# Fitting a nanobody to translation initiation factor IF-1

How can a binder grip a surface that mixes greasy side chains with acidic ones, mostly on loops? It must cover the nonpolar patches without stranding charges or backbone groups away from water. That is the problem at this site on translation initiation factor IF-1 from Candidatus Absconditabacteria.

Target: MSNQDAIVVEGVVEKILGGGDYQIKIDDMDMVVKAYASGKIKKNNIKIIEGDRVQVELNEYDPQKGRIIYRSNISK

Starting nanobody: QVQLVESGGGLVQPGRSLRLSCAASGYIPSDAVRAWYRQAPGKQRELVASIFRGGSTLYADSVKGRFTISRDNGKNTVYLQMNSLKPEDTAVYYCNVKHRPYWGQGTQVTVSS

All structures and binding effects here are computed, not measured in a laboratory. Numbering is sequential along each chain, and CDR1 to CDR3 are the nanobody's binding loops. Each candidate modifies the best design so far and is compared with it.

## V33Y and F52N

Q: What do V33Y in CDR1 and F52N in CDR2 do?

A: Predicted binding is greatly reduced, and no reliable pose emerges. Binder Val33 and Phe52 originally meet target Ile7 and Glu60, with Phe52 also reaching target Leu58 and Pro63. Crowding by tyrosine or losing phenylalanine's nonpolar ring could be responsible.

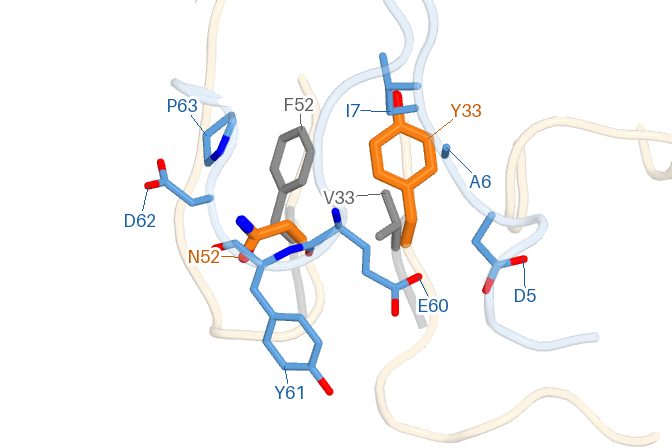
V33Y and F52N overlaid on the earlier pose near target Ile7 and Glu60, with old side chains gray, new ones orange and target residues blue. Only one of the repeated predictions is pictured each time, with dashes for its possible hydrogen bonds; a bond that most other predictions lack is treated as absent in the text.

## S50G and K98G

Q: How does a candidate with glycines in CDR2 and CDR3, S50G and K98G, fare?

A: It is more likely to bind, by the model, and becomes the best design so far. Position 50 grazes target Ile7 either way, while Gly98 gives up lysine's packing against target Asp5 and Ala6. However, binder His99 and Arg100 gain backbone hydrogen bonds with target Gln4, and binder Ala35 meets Ile7. Removing side chains may let the partners settle closer.

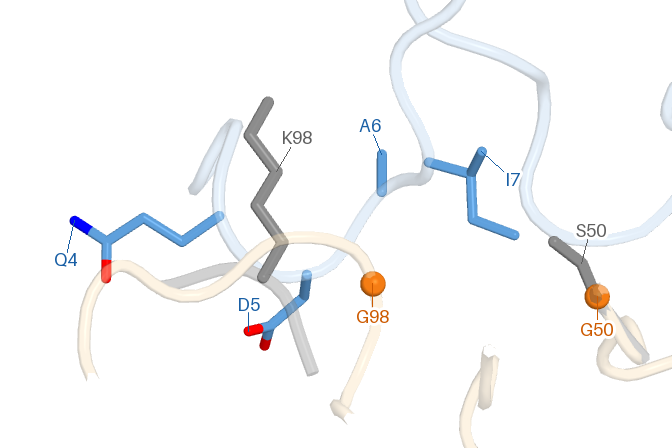
S50G and K98G near target Gln4 to Ile7, with the old binder overlaid on the new pose.

## G54L

Q: Does G54L in CDR2 matter?

A: The modelled interaction gets stronger, and this swap is carried forward. Glycine only skims target Glu60 and Tyr61, whereas leucine rests against Tyr61, probably shielding its ring from water.

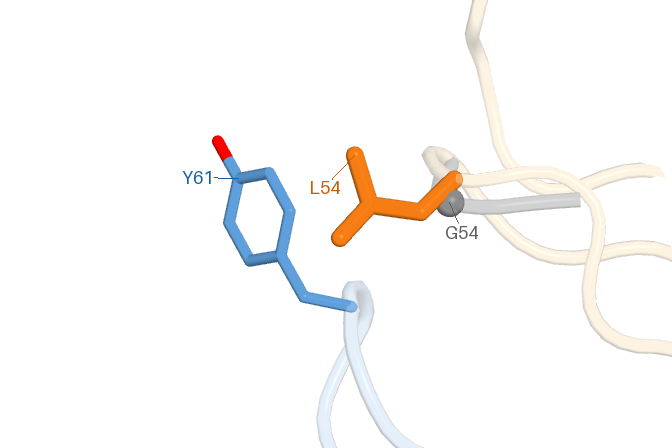
G54L beside target Tyr61.

## F52E and G98S

Q: What follows from F52E and G98S?

A: The calculation strongly disfavors them. Glu52 loses phenylalanine's contacts with target Ile7 and Leu58 and puts an acid beside target Glu60. Ser98 makes no lasting contact, and CDR3 loses backbone bonds to target Gln4 and Ala6. Either swap could be costly.

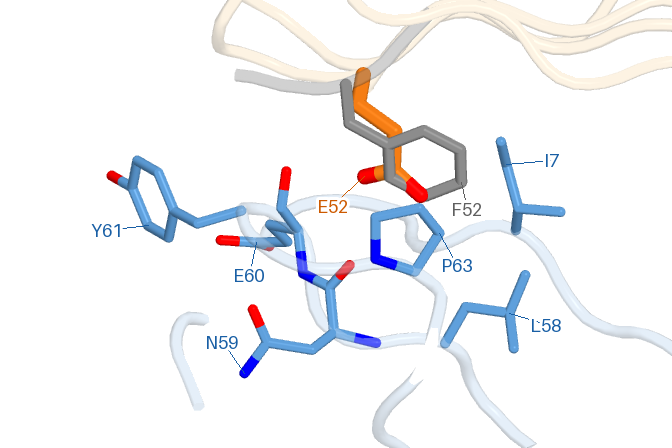
F52E near target Ile7, Leu58, Glu60 and Pro63.

## G98K and R100P

Q: What if CDR3 takes G98K and R100P?

A: Predicted binding is essentially unchanged, so neither is kept. Proline forfeits Arg100's backbone bond to target Gln4 and salt bridge to Asp5. Lys98 now lies along target Asp5 to Ile7, and binder His99 gains contacts with Asp5 and Ala6, perhaps compensating.

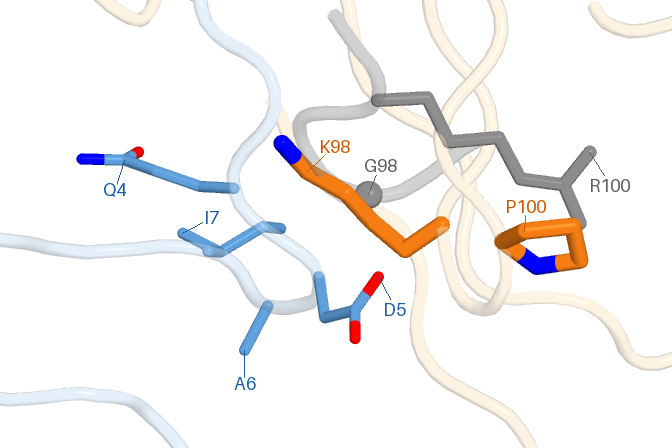
G98K and R100P near target Gln4 to Ile7, with the old binder overlaid on the new pose.

## G50K and Y59L

Q: How do the CDR2 swaps G50K and Y59L turn out?

A: This candidate is far less likely to bind, by the model, and has no dependable pose. Binder Gly50 and Tyr59 only brush target Ile7 and Met29, respectively. A long, charged lysine may not fit beside Ile7, though its effect is not isolated.

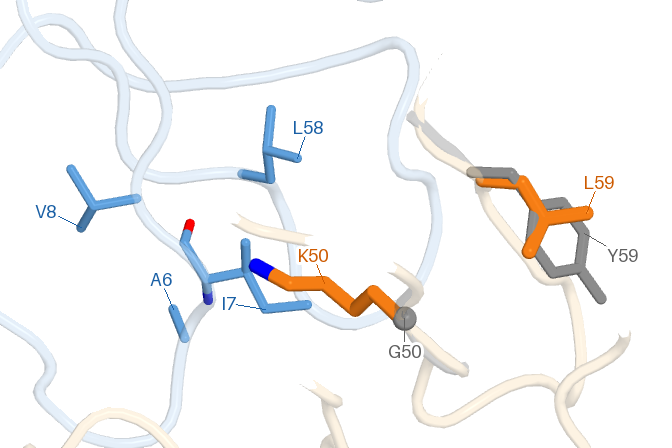
G50K and Y59L overlaid on the earlier pose near target Ala6, Ile7, Val8 and Leu58.

## Y59I

Q: What does Y59I do alone?

A: The modelled interaction stays about level, and the swap is dropped. Both side chains just graze target Met29. Target Asp30 gains a salt bridge with binder Lys64 but loses packing with binder Asp61.

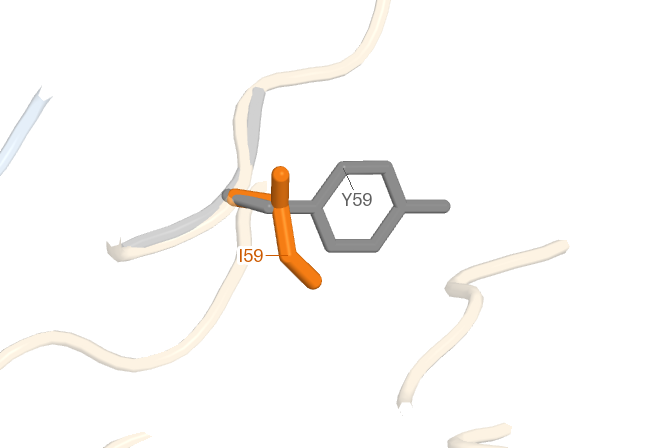
Y59I, with no target residue close enough to draw.

## R53Y and L54F

Q: What about two aromatic swaps in CDR2, R53Y and L54F?

A: They are expected to hurt badly. Both rings touch target Tyr61, and position 53 retains its backbone bond with target Glu60. Arginine's salt bridge and packing with Glu60 disappear, a plausible cause, although Phe54 may contribute.

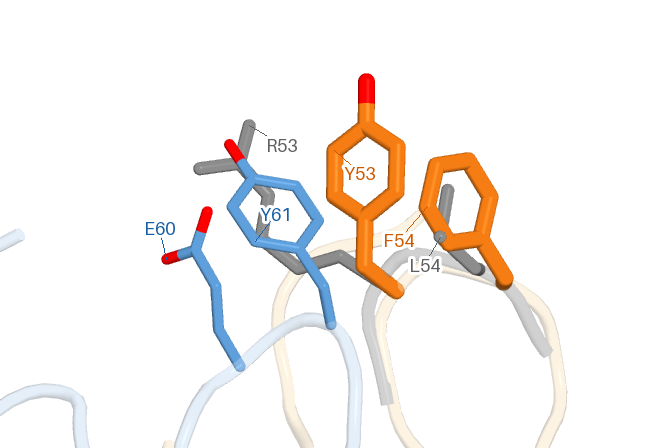
R53Y and L54F beside target Glu60 and Tyr61.

## S56G and R100H

Q: Where do S56G and R100H lead?

A: Predicted binding falls sharply. Gly56 loses serine's contact with target Pro63. His100 keeps the backbone bond to target Gln4 but loses its packing there and the Asp5 salt bridge. The Pro100 candidate also lacks that bridge yet holds level, so the bridge may not be the whole explanation.

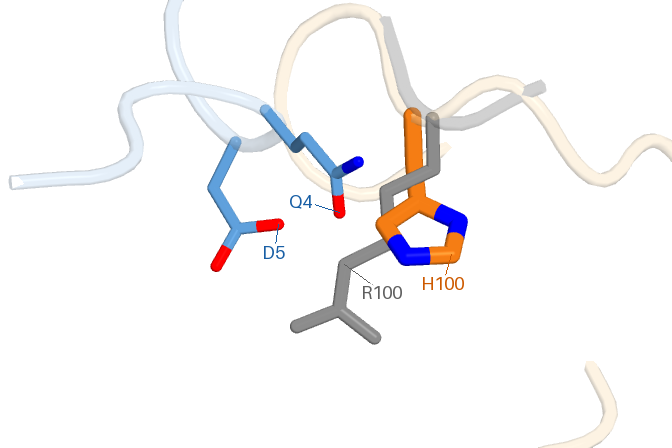
R100H near target Gln4 and Asp5.

## S56D and L58I

Q: How does CDR2 respond to S56D and L58I?

A: The calculation favors the pair, which joins the best design so far. Asp56 touches target Pro63, as serine does. Binder Ile58 keeps leucine's contacts with target Met29 and Met31 and adds Pro63. Broader nonpolar coverage may explain the gain, but neither swap is tested alone.

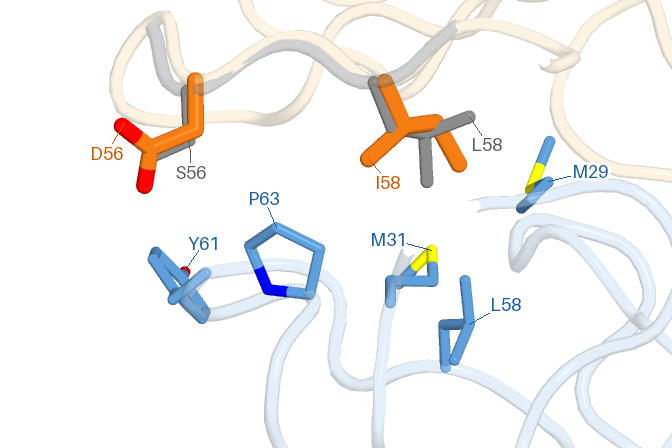
S56D and L58I near target Met29, Met31 and Pro63.

## V33R and Y59L

Q: What is the effect of V33R with Y59L?

A: The modelled interaction gets much weaker. Arg33 keeps valine's partners, adds target Ala6 and bonds to the backbone of target Asp5, while Leu59 stays marginal. Yet binder His99 loses its hold on target Gln4, suggesting that the larger side chain disturbs CDR3's fit.

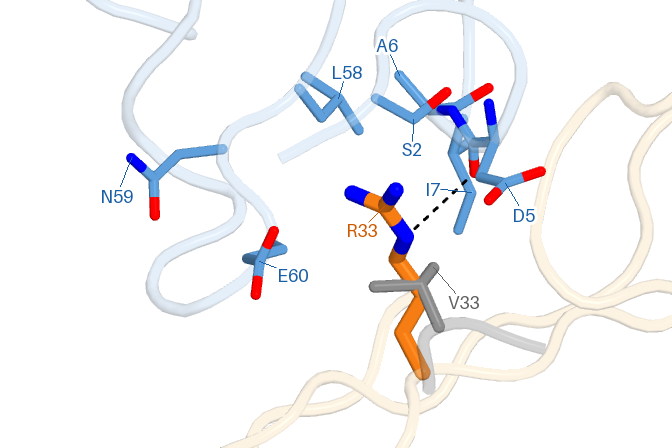
V33R near target Asp5 to Ile7 and Glu60.

## Y59F

Q: Does removing a hydroxyl through Y59F register?

A: Predicted binding hardly moves, and tyrosine stays. Phenylalanine likewise skims target Met29, and binder Asp61 regains packing with target Asp30. The hydroxyl seems dispensable.

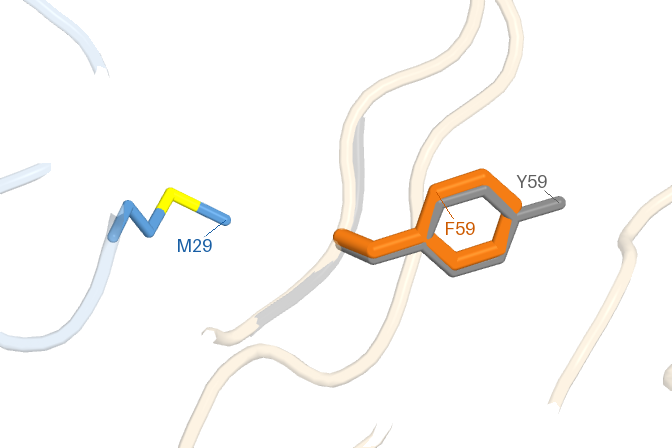
Y59F near target Met29.

## F52D and R53E

Q: What happens with two acids in CDR2, F52D and R53E?

A: The calculation heavily disfavors them and finds no convincing pose. The binder gives up Phe52's ring and Arg53's links to target Glu60 and Tyr61. Both new acids would probably repel Glu60.

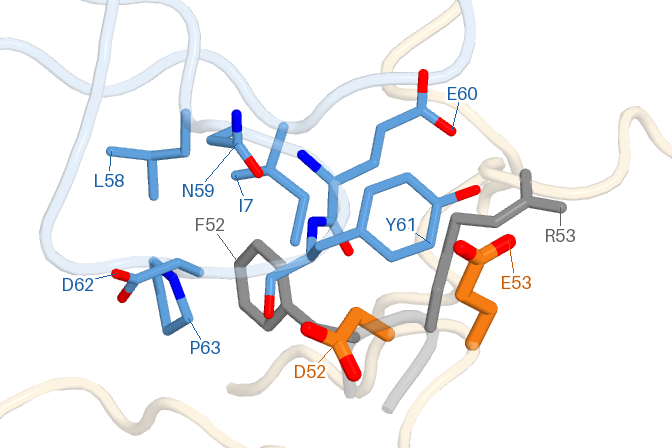
F52D and R53E overlaid on the earlier pose near target Ile7, Glu60 and Tyr61.

## A35M and D56Q

Q: How do longer side chains, A35M in CDR1 and D56Q in CDR2, perform?

A: Predicted binding is much reduced. Met35 still meets target Ile7, and Gln56 still meets Pro63. However, binder Leu47 loses Ile7, CDR3 loses contacts with target Gln4 and Asp5, and binder Asp61 sits near the like charge of target Asp30. Methionine may wedge the surfaces apart, though the pairing leaves this uncertain.

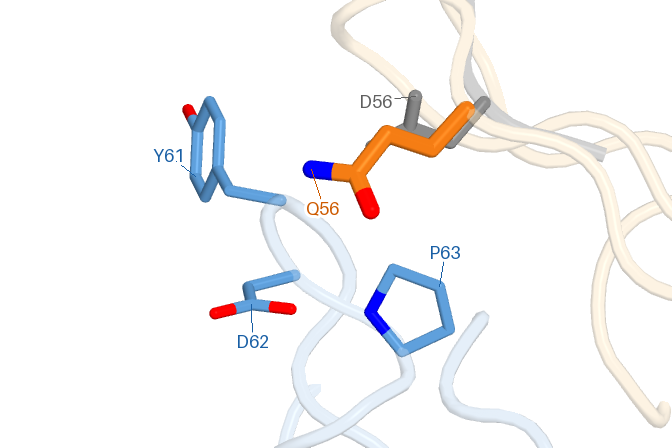
D56Q near target Tyr61, Asp62 and Pro63.

## G98P

Q: What does G98P do to the design?

A: It is expected to hurt. Proline presses against target Asp5 more than glycine does, but binder Val97 loses Asp5, and binder His99 loses packing and a hydrogen bond with target Gln4. Proline's rigid backbone may misalign its neighbours.

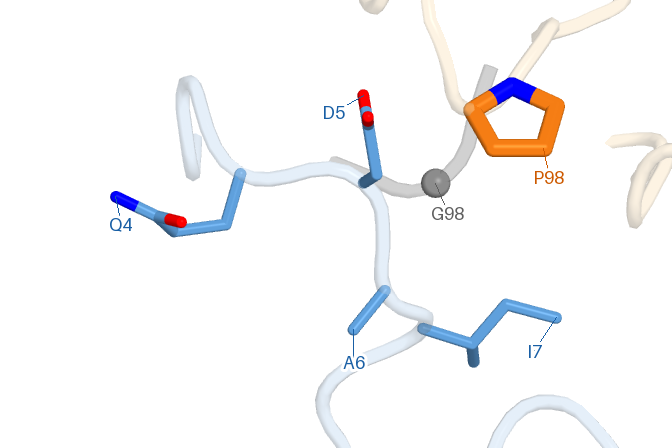
G98P beside target Gln4 to Ile7.

## R53I and H99Y

Q: How does R53I fare alongside H99Y?

A: The modelled interaction weakens. Ile53 retains packing and the backbone bond, but loses the salt bridge to target Glu60 and the hydrogen bond to Tyr61. Tyr99 keeps contact with target Ala6 and Val8 but lets go of Gln4, as does the neighbouring binder Pro101. Either loss could matter.

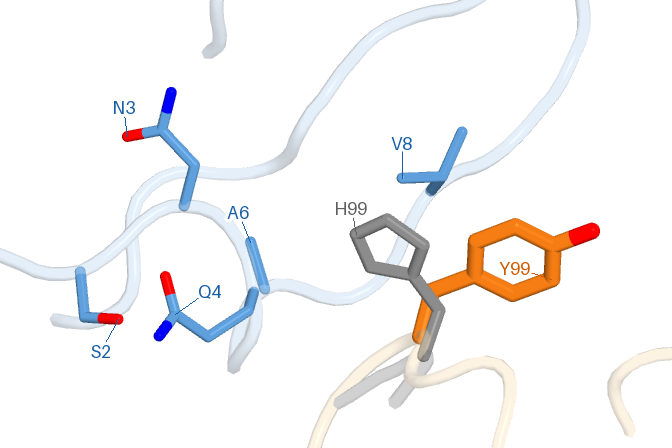
H99Y near target Gln4, Ala6 and Val8.

## V33F and Y59L

Q: What comes of V33F with Y59L?

A: This candidate is much less likely to bind, by the model. Phe33 adds target Ala6 to valine's contacts, but binder His99 again loses target Gln4. Leu59 hardly reaches target Met29, and isoleucine and phenylalanine are tolerated at 59, so bulk at 33 is the likelier cause.

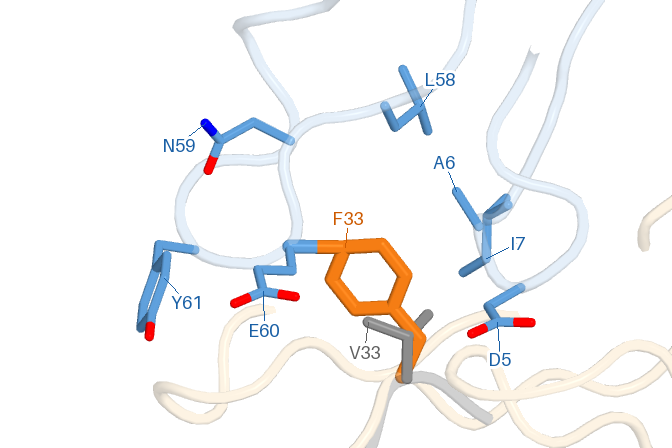
V33F near target Ala6, Ile7 and Glu60.

## G50N and R100S

Q: What do G50N and R100S bring?

A: Predicted binding drops steeply, leaving no trustworthy pose. Asparagine may crowd target Ile7, while serine cannot replace arginine's salt bridge with target Asp5. Their effects cannot be separated.

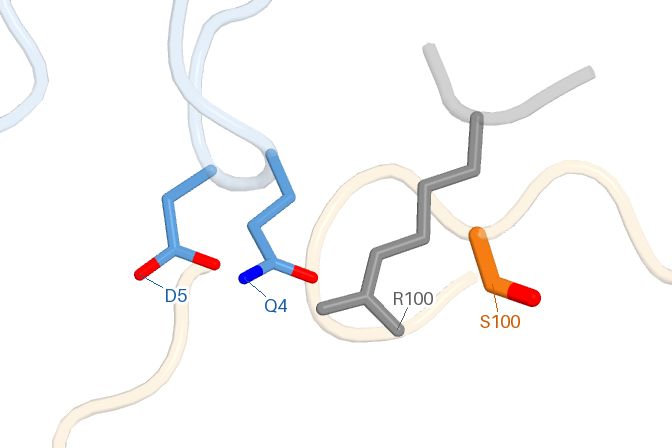
R100S overlaid on the earlier pose near target Gln4 and Asp5.

## What this target wants

The overall best design carries S50G, G54L, S56D, L58I and K98G. It has a confidently modelled interface, and its predicted binding is far better than the starting design's.

Final nanobody: QVQLVESGGGLVQPGRSLRLSCAASGYIPSDAVRAWYRQAPGKQRELVAGIFRLGDTIYADSVKGRFTISRDNGKNTVYLQMNSLKPEDTAVYYCNVGHRPYWGQGTQVTVSS

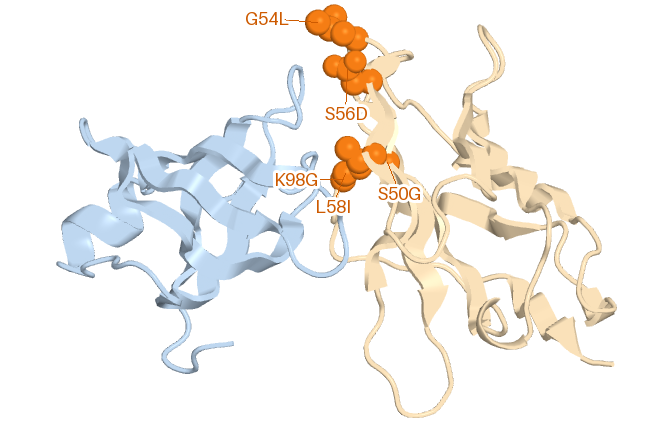
The final complex, with the target pale blue, the binder pale orange and side chains that differ from the start as orange spheres.

The predictions favor nonpolar coverage from CDR2: binder Phe52 over target Ile7, Leu58 and Pro63, binder Leu54 against target Tyr61, and binder Ile58 across target Met29, Met31 and Pro63. Binder Asp56 is accepted beside Pro63, and Arg53 supplies a positive partner for target Glu60.

They also favor backbone pairing, both from binder Asp61 to target Asp28 and from binder His99 and Arg100 to the target's Gln4 to Ala6 stretch. Small binder residues nearby (Val33, Ala35, Gly50 and Gly98) appear to leave room for the latter, although Lys98 with Pro100 scores similarly. Binder position 59 accepts isoleucine or phenylalanine without predicted gain.

The calculations argue against proline at binder position 98 and, on the evidence of paired swaps, against bulk at 33, 35 or 50, acids at 52 or 53, and giving up the Phe52 ring or the Arg53 charge.